How does a nanobody grip a surface that mixes oily and polar groups? At this site on a DUF4082 domain-containing protein from Ferruginibacter, the strands expose aromatic and aliphatic side chains, while the adjoining loops mingle leucines with an aspartate and several amides. A binder has to cover the nonpolar surface without stranding polar groups that water would otherwise satisfy.

The target sequence: MKKIALSVTAALLLTSFFSCKKETGKPPAVIPVQQGAVEQLIKEADPTAASDGQTYELGVAFKSAVKGNIQTLKLHLPQSGEYRVTLWKVTDQSIIAGNQLACTHADGWKDSLVVNIPIDANTPYILSVNTKVFYYFNGSSTTFPFTKGDITLTGYAGKISREQLFPDLPLSQTPAGFVDFTFQPMQ

The starting nanobody: EVQLVESGGGVVQPGGSLRLSCAASGSNFTFLITAWYRQAPGKQRELVALIRPLGITESADSVKGRFTISRVNAKDTVYLQMNSLRPEDTALYYCYMLVSRNGVDGDYWGQGTLVTVSS

Modelled complex:
Amino acid sequence: MKKIALSVTAALLLTSFFSCKKETGKPPAVIPVQQGAVEQLIKEADPTAASDGQTYELGVAFKSAVKGNIQTLKLHLPQSGEYRVTLWKVTDQSIIAGNQLACTHADGWKDSLVVNIPIDANTPYILSVNTKVFYYFNGSSTTFPFTKGDITLTGYAGKISREQLFPDLPLSQTPAGFVDFTFQPMQ
Amino acid sequence: EVQLVESGGGVVQPGGSLRLSCAASGSNFTFLITAWYRQAPGKQRELVALIRPLGITESADSVKGRFTISRVNAKDTVYLQMNSLRPEDTALYYCYMLVSRNGVDGDYWGQGTLVTVSS
């Protein structure tokens, strides 16, 4: 028998041999897409539309229990228009993705953009929107952390800026409901 | 209708502290901007500090580091903590609020509370 050291490689191979038969077996079952956690958080709230003459980078901080993809981005804002939405990695404040997303205002959360952005497990991110107009709550009803499916929302963040800058100010009386996302876990 | 009632003014020595309060009365309103203004004798009314809807605060340069504005939404009350008071802080202090009510914005002023800083 020929030394299979080579075919050990095989694993490669079993490939090899092994096969090289195709892979085999059935495709993995599709794991359902998880709907937006921000939308659930504010489901019972009655927010106030506001503007104070400043442009804000306003966002929600979150992490996922598992690896997966942000499938869609969503908006809920009091004025229709085109808005810059940015995904940030908190640890180094880097931009993972930047997108423009329309808001029609008609139904809130009805506008979405398919993006399919991979994110890591247990890694802090911020998803933000740049806007002059926003919703907020005048009260203390928001409770963090808030978990829906694999997504845990950990707080809101903001910055007064027209430019794409990392929203580094935690908001203690936080507006809610201006940016959200759907999530497809990998497991 | 919203009414604002200030309190906490008085006479203090230089270097002293005071805490002003402004209580809003009424129902079904939401704070947008809340602020303190002051008017010294013979001078124009000036902004001292404000809170934006998202809780970001701003203060006049003349009071930075000495005065702190805060808001407790559950009590419908805005505060001004004044530390290291100086004679030039002597003024009538006014509470100001911009609020939203049923989607309509309205602004309101208090009648003022007097702060006198003298030895």
């Amino acid at each position: 028998m020929k030394k299979i050291a080579l075919s050990v490689t095989a694993a490669l191979l079993l490939t090899s041999f092994f096969s090289c038969k195709k892979e085999t077996g059935k495709p993995p079952a599709v794991i359902p897409v998880q709907q937006g956690a921000v939308e659930q958080l504010i489901k019972e709230a009655d927010p106030t539309a506001a503007s104070d003459g400043q442009t804000y980078e306003l966002g929600v901080a979150f992490k996922s229990a598992v690896k997966g993809n942000i499938q869609t981005l969503k908006l809920h804002l009091p004025q229709s228009g085109e808005y810059r939405v940015t995904l940030w990695k908190v640890t180094d404040q880097s931009i993972i993705a930047g997108n423009q997303l329309a808001c029609t205002h008609a139904d809130g959360w009805k506008d979405s953009l398919v993006v399919n952005i991979p994110i890591d497990a247990n890694t802090p991110y911020i998803l933000s929107v740049n806007t002059k107009v926003f919703y907020y709550f005048n009260g203390s009803s928001t409770t963090f952390p808030f978990t829906k499916g694999d997504i845990t929302l950990t707080g809101y963040a903001g910055k007064i800026s027209r430019e794409q800058l990392f929203p580094d100010l935690p908001l203690s009386q936080t507006p809610a409901g201006f940016v959200d996302f759907t999530f497809q876990p990998m497991q | 209708e919203v009414q604002l009632v200030e309190s906490g003014g008085g006479v203090v020595q230089p270097g002293g502290s005071l805490r002003l309060s402004c209580a809003a009365s009424g129902s079904n309103f939401t704070f947008l901007i809340t602020a303190w203004y002051r008017q010294a004798p013979g001078k124009q009314r000036e902004l001292v500090a404000l809170i934006r809807p998202l809780g970001i605060t701003e203060s006049a340069d003349s009071v930075k580091g000495r005065f702190t504005i805060s808001r407790v939404n559950a009590k419908d009350t805005v505060y001004l903590q004044m530390n290291s008071l100086r004679p030039e802080d002597t003024a009538l202090y006014y509470c100001y609020m911009l609020v939203s009510r049923n989607g309509v914005d309205g602004d309101y002023w208090g009648q003022g509370t007097l702060v006198t800083v003298s030895s």

All structures and outcomes here are model predictions, plausible but untested by experiment. Numbering runs sequentially along each chain rather than following an antibody scheme, and every edit is to the binder.

The first design makes I56F in CDR2, and the modelled interface improves. The isoleucine lies against the target's Tyr56, Ile160 and Leu169. Phenylalanine keeps those partners and adds Gly158, Lys159 and Leu171, plausibly because a flat ring spans more of this largely nonpolar patch. This design becomes the current lead.

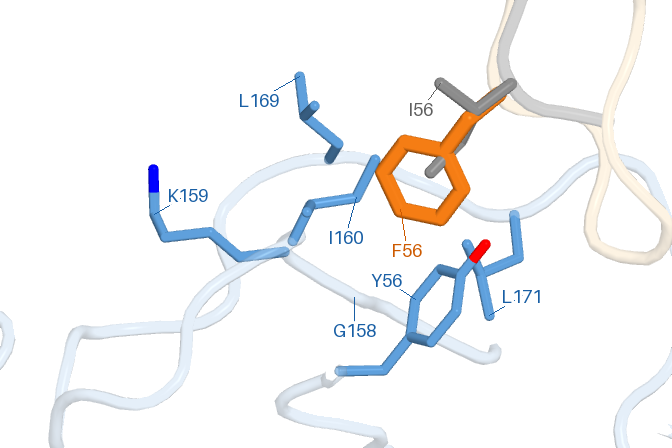
I56F, with the old side chain in gray, the new one in orange, and target residues including Tyr56, Gly158 and Ile160 in blue. These views use one predicted model apiece and draw its polar contacts as dashes; only those that persist from model to model count as bonds in the text.

With G55S/S100R, in CDR2 and CDR3, the modelled interface deteriorates. Both original residues only graze the target. The new serine finds no stable partner, while the arginine hydrogen-bonds to the backbone of target Ala49. Elsewhere, binder Leu54 gains packing, but binder Thr30 loses its hydrogen bond to target Thr48. Neither edit can be singled out, and both are dropped.

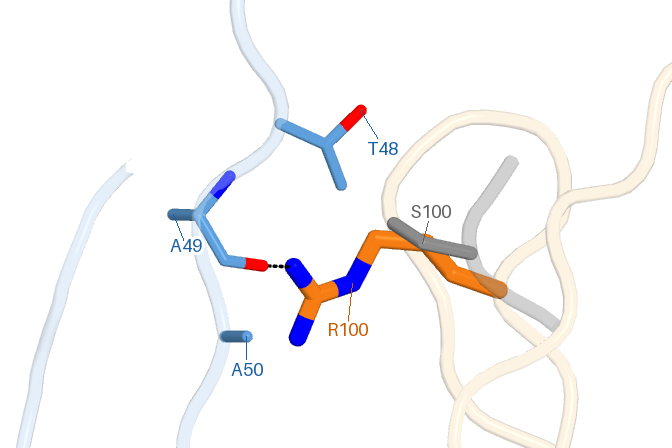
S100R beside target Thr48, Ala49 and Ala50.

F56Y also makes the modelled interface deteriorate. Tyrosine retains most of the phenylalanine's packing and adds hydrogen bonds to the backbone of target Gly158 and Lys159. These may not repay the cost of stripping water from a hydroxyl, so phenylalanine stays.

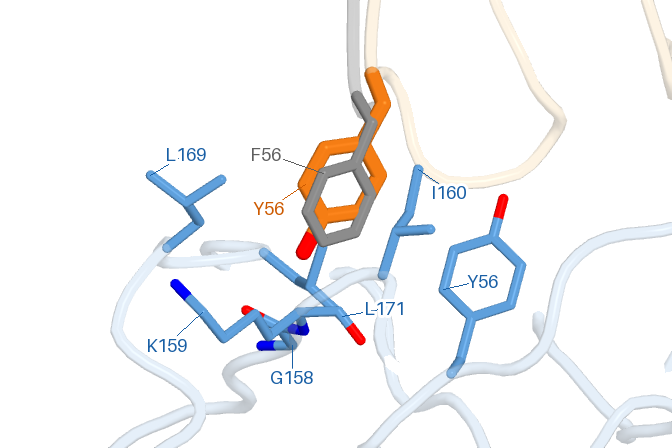
F56Y with target Tyr56, Gly158, Lys159 and Ile160.

Next comes R52K in CDR2, and the modelled interface deteriorates. The arginine forms a salt bridge with target Asp52, hydrogen-bonds to its backbone and rests against target Gln54. With lysine, the model cannot place the binder reliably. Positive charge alone seems insufficient, perhaps because arginine's broad guanidinium group can donate hydrogen bonds in several directions.

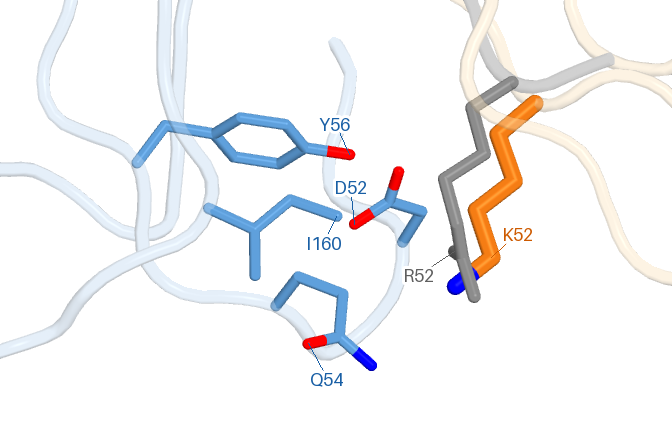
R52K near target Asp52 and Gln54.

The CDR2 pair L54V/G55T brings a large deterioration in the modelled interface. In the current lead, binder Leu54 nestles among target Tyr56, Leu58, Phe134 and Pro175, with the glycine next to it scarcely involved. The edited binder has no dependable placement. Valine may be too short, or threonine may restrict the loop, but the pair cannot distinguish these possibilities.

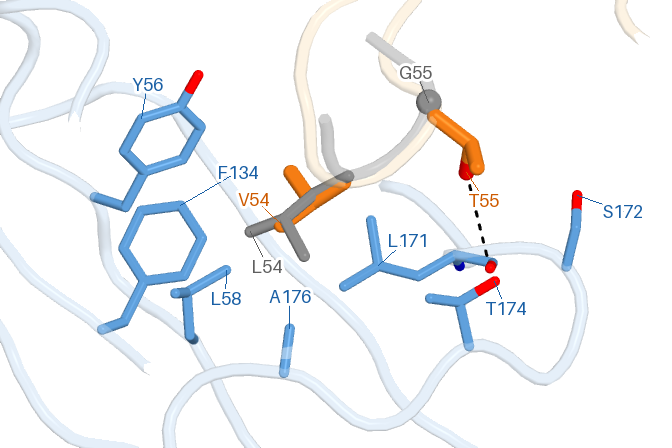
L54V/G55T with target Tyr56, Leu58, Phe134 and Ser172.

Under L54W, the modelled interface deteriorates sharply. The binder's position again becomes uncertain, leaving no trustworthy contacts to compare. A reasonable inference is that the rigid indole is too bulky for the hydrophobic space that leucine occupies.

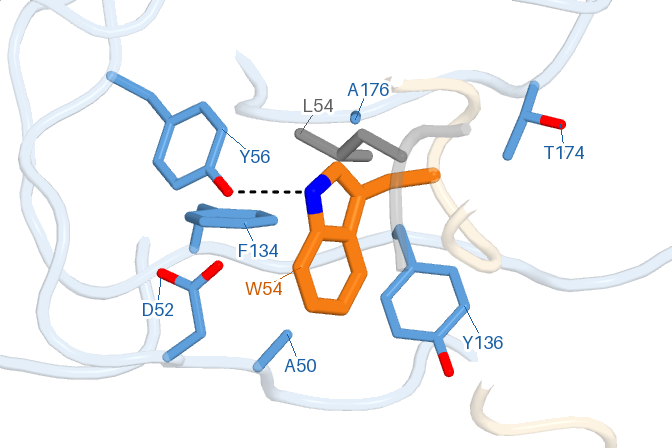
L54W among target Tyr56, Phe134 and Tyr136.

With P53I in CDR2, the modelled interface improves. Isoleucine touches the same target residues as proline: Asp52, Phe134 and Tyr136. Its neighbor, binder Leu54, gains target Leu171, although binder Thr30 loses its hold on target Thr48 and Asn138. Removing the proline ring may let the loop settle differently, or the larger side chain may fit the aromatics better. The current lead now carries I56F and P53I.

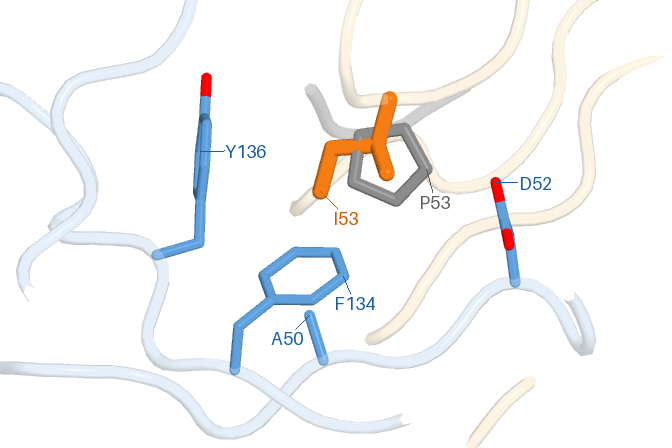
P53I against target Asp52, Phe134 and Tyr136.

I53L leaves the modelled interface essentially unchanged. Leucine gives up the contact with target Asp52 but keeps Phe134 and Tyr136, suggesting that covering the rings matters more than where the side chain branches. Isoleucine is retained.

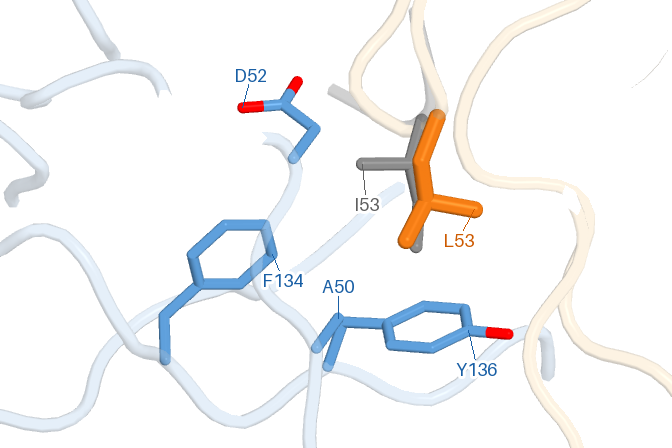
I53L beside target Asp52, Phe134 and Tyr136.

The modelled interface deteriorates with R52Y. Tyrosine lies against target Asp52, Gln54 and Ile160, and the backbone of binder Ile53 picks up a hydrogen bond to that aspartate. However, the arginine's salt bridge and hydrogen bond are gone. Taken with the lysine result, this suggests that the position needs both the charge and the shape of arginine.

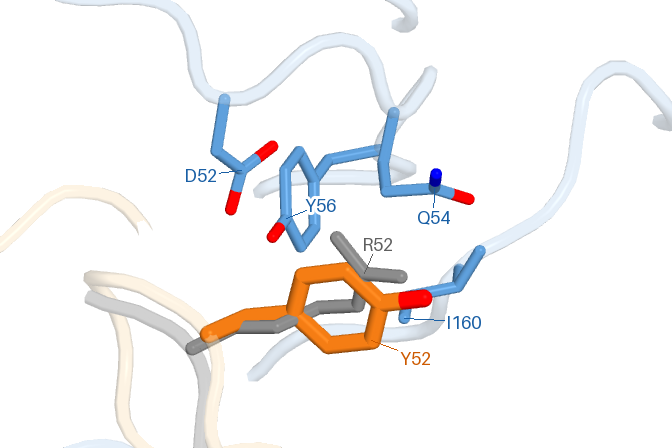
R52Y with target Asp52, Gln54 and Ile160.

L54F likewise causes the modelled interface to deteriorate. Phenylalanine preserves leucine's contacts with target Tyr56, Leu58, Phe134 and Leu171, and exchanges Thr174 for Ala176. So small a change in partners hardly explains the result, though a flat ring may fit less snugly than a branched chain.

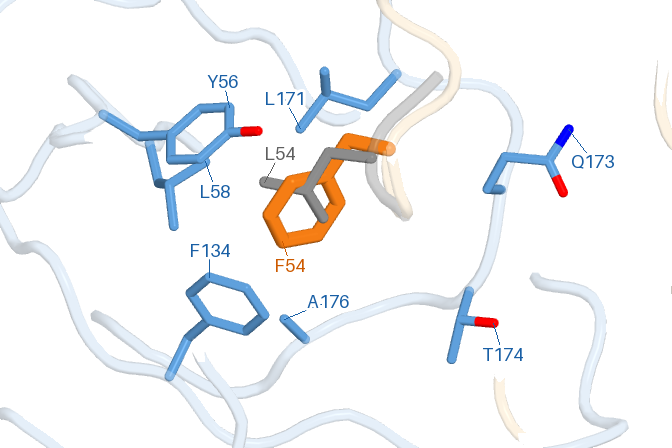
L54F among target Tyr56, Leu58, Phe134 and Leu171.

After T30I/V99I, in CDR1 and CDR3, the modelled interface improves. Binder Thr30 touches only target Tyr136 by this stage, whereas isoleucine also reaches Thr48, offering nonpolar surface to both. Position 99 has no persistent target contact before or after. Binder Leu54 also picks up target Pro175, and framework Asn73 gains a hydrogen bond to target Gln173. The direct contact points toward T30I, but neither edit is tested alone. Both join the current lead.

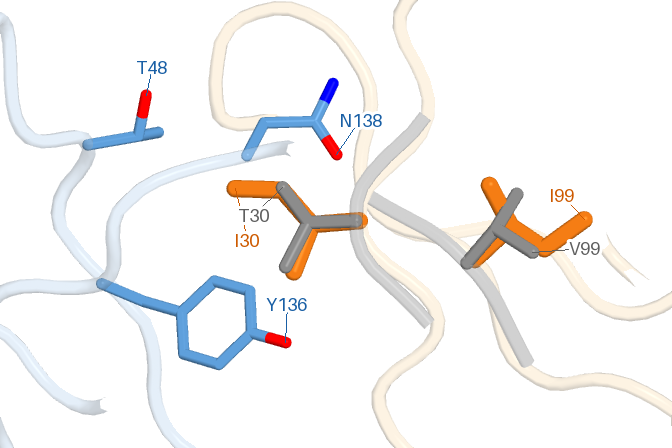
The T30I/V99I design near target Thr48, Tyr136 and Asn138.

I33F/L54H, in CDR1 and CDR2, makes the modelled interface deteriorate severely. Beforehand, binder Ile33 just brushes target Asp52, while binder Leu54 is surrounded by target Tyr56, Leu58, Phe134, Tyr136, Leu171 and Pro175. Afterward, no reliable arrangement emerges. A polar imidazole probably suits that hydrophobic setting poorly, although the added bulk at position 33 could contribute.

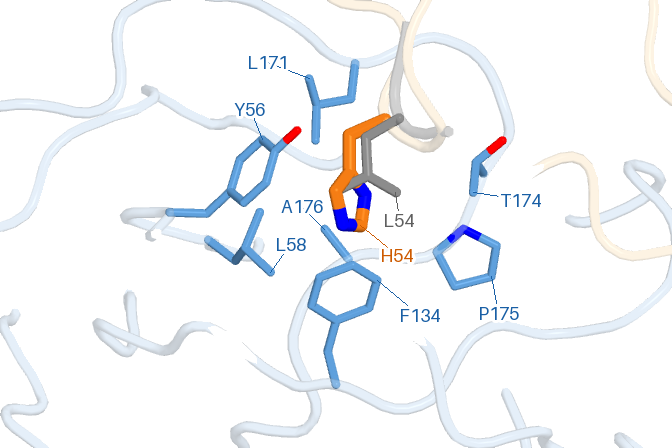
L54H with target Tyr56, Leu58, Phe134 and Pro175.

With L54M, the modelled interface deteriorates. Methionine keeps target Tyr56, Leu58 and Phe134 and reaches Ala176, but loses Tyr136, Leu171 and Pro175. The hydrogen bond from binder Asn73 disappears too. An unbranched, flexible chain apparently cannot reproduce leucine's fit, despite its similar size and hydrophobicity.

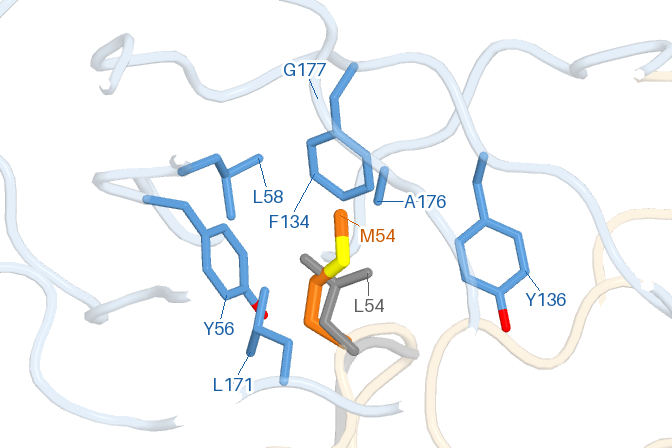
L54M among target Tyr56, Leu58, Phe134 and Ala176.

For N28I/L54M, the deterioration of the modelled interface is large. Methionine again lacks target Leu171 and Pro175, though it holds Tyr136 this time, and binder Asn73 again loses its hydrogen bond. Since L54M alone costs less, the CDR1 edit appears to add to the damage. The contacts do not say why, as neither asparagine nor isoleucine at position 28 consistently touches the target.

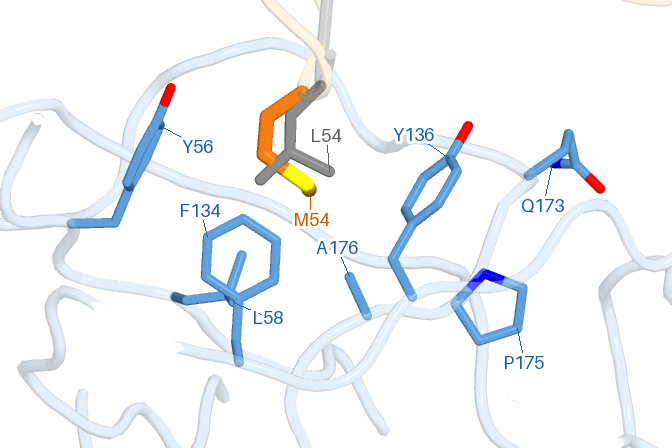
L54M in the N28I/L54M design, with target Tyr56, Phe134, Tyr136 and Ala176.

Reverting with F56I leaves the modelled interface about the same. Isoleucine gives up target Gly158 and Lys159 but keeps Tyr56, Ile160, Leu169 and Leu171, the last of which it misses in the starting design. The ring's earlier advantage may therefore depend on the rest of the binder, which has since changed. Phenylalanine remains in the current lead.

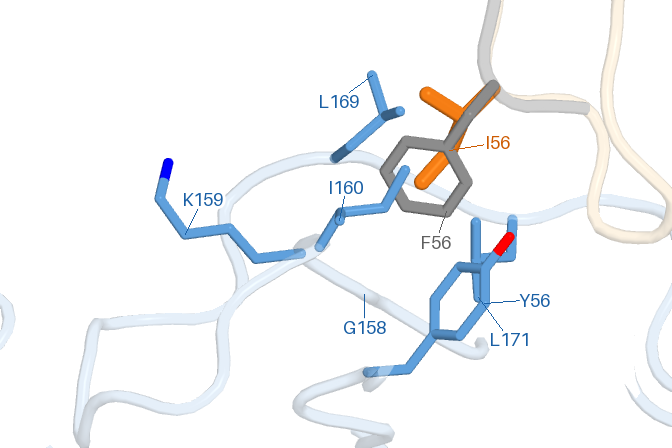
F56I with target Tyr56, Ile160, Leu169 and Leu171.

The best design overall carries T30I/P53I/I56F/V99I. Its modelled interface is greatly improved over the start, though the prediction is only moderately confident.

The final sequence: EVQLVESGGGVVQPGGSLRLSCAASGSNFIFLITAWYRQAPGKQRELVALIRILGFTESADSVKGRFTISRVNAKDTVYLQMNSLRPEDTALYYCYMLISRNGVDGDYWGQGTLVTVSS

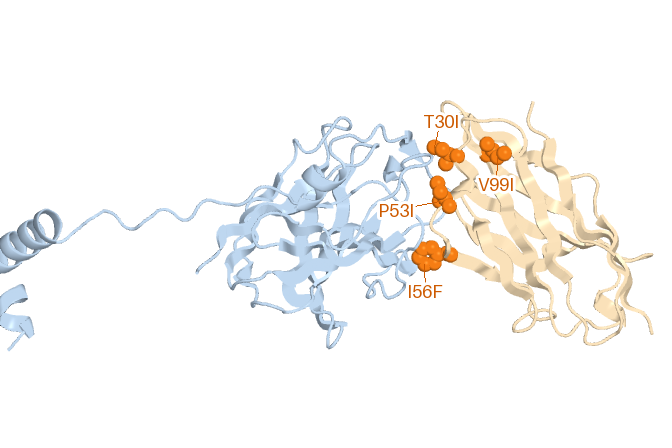
The final complex, with the target in pale blue, the binder in pale orange and the side chains that differ from the start as orange spheres.

For this target, the predictions favor a hydrophobic CDR2 with one well-placed charge. Binder position 54 prefers leucine, set among the target's Tyr56, Leu58, Phe134 and their neighbors. Position 53 takes isoleucine or leucine against target Phe134 and Tyr136, and position 56 takes phenylalanine or, in the final context, isoleucine against target Ile160, Leu169 and Leu171. Binder Arg52 supplies the salt bridge to target Asp52. Around this core, binder Ile30 covers target Thr48 and Tyr136, the backbone of binder Phe29 hydrogen-bonds to target Asn138, and framework Arg71 and Asn73 hydrogen-bond to target Gln173.

The same predictions argue against tryptophan, phenylalanine or methionine at binder position 54, tyrosine at 56, and lysine or tyrosine at 52. They also disfavor valine or histidine at 54, serine or threonine at 55, isoleucine at 28, phenylalanine at 33 and arginine at 100, though these appear only in paired edits.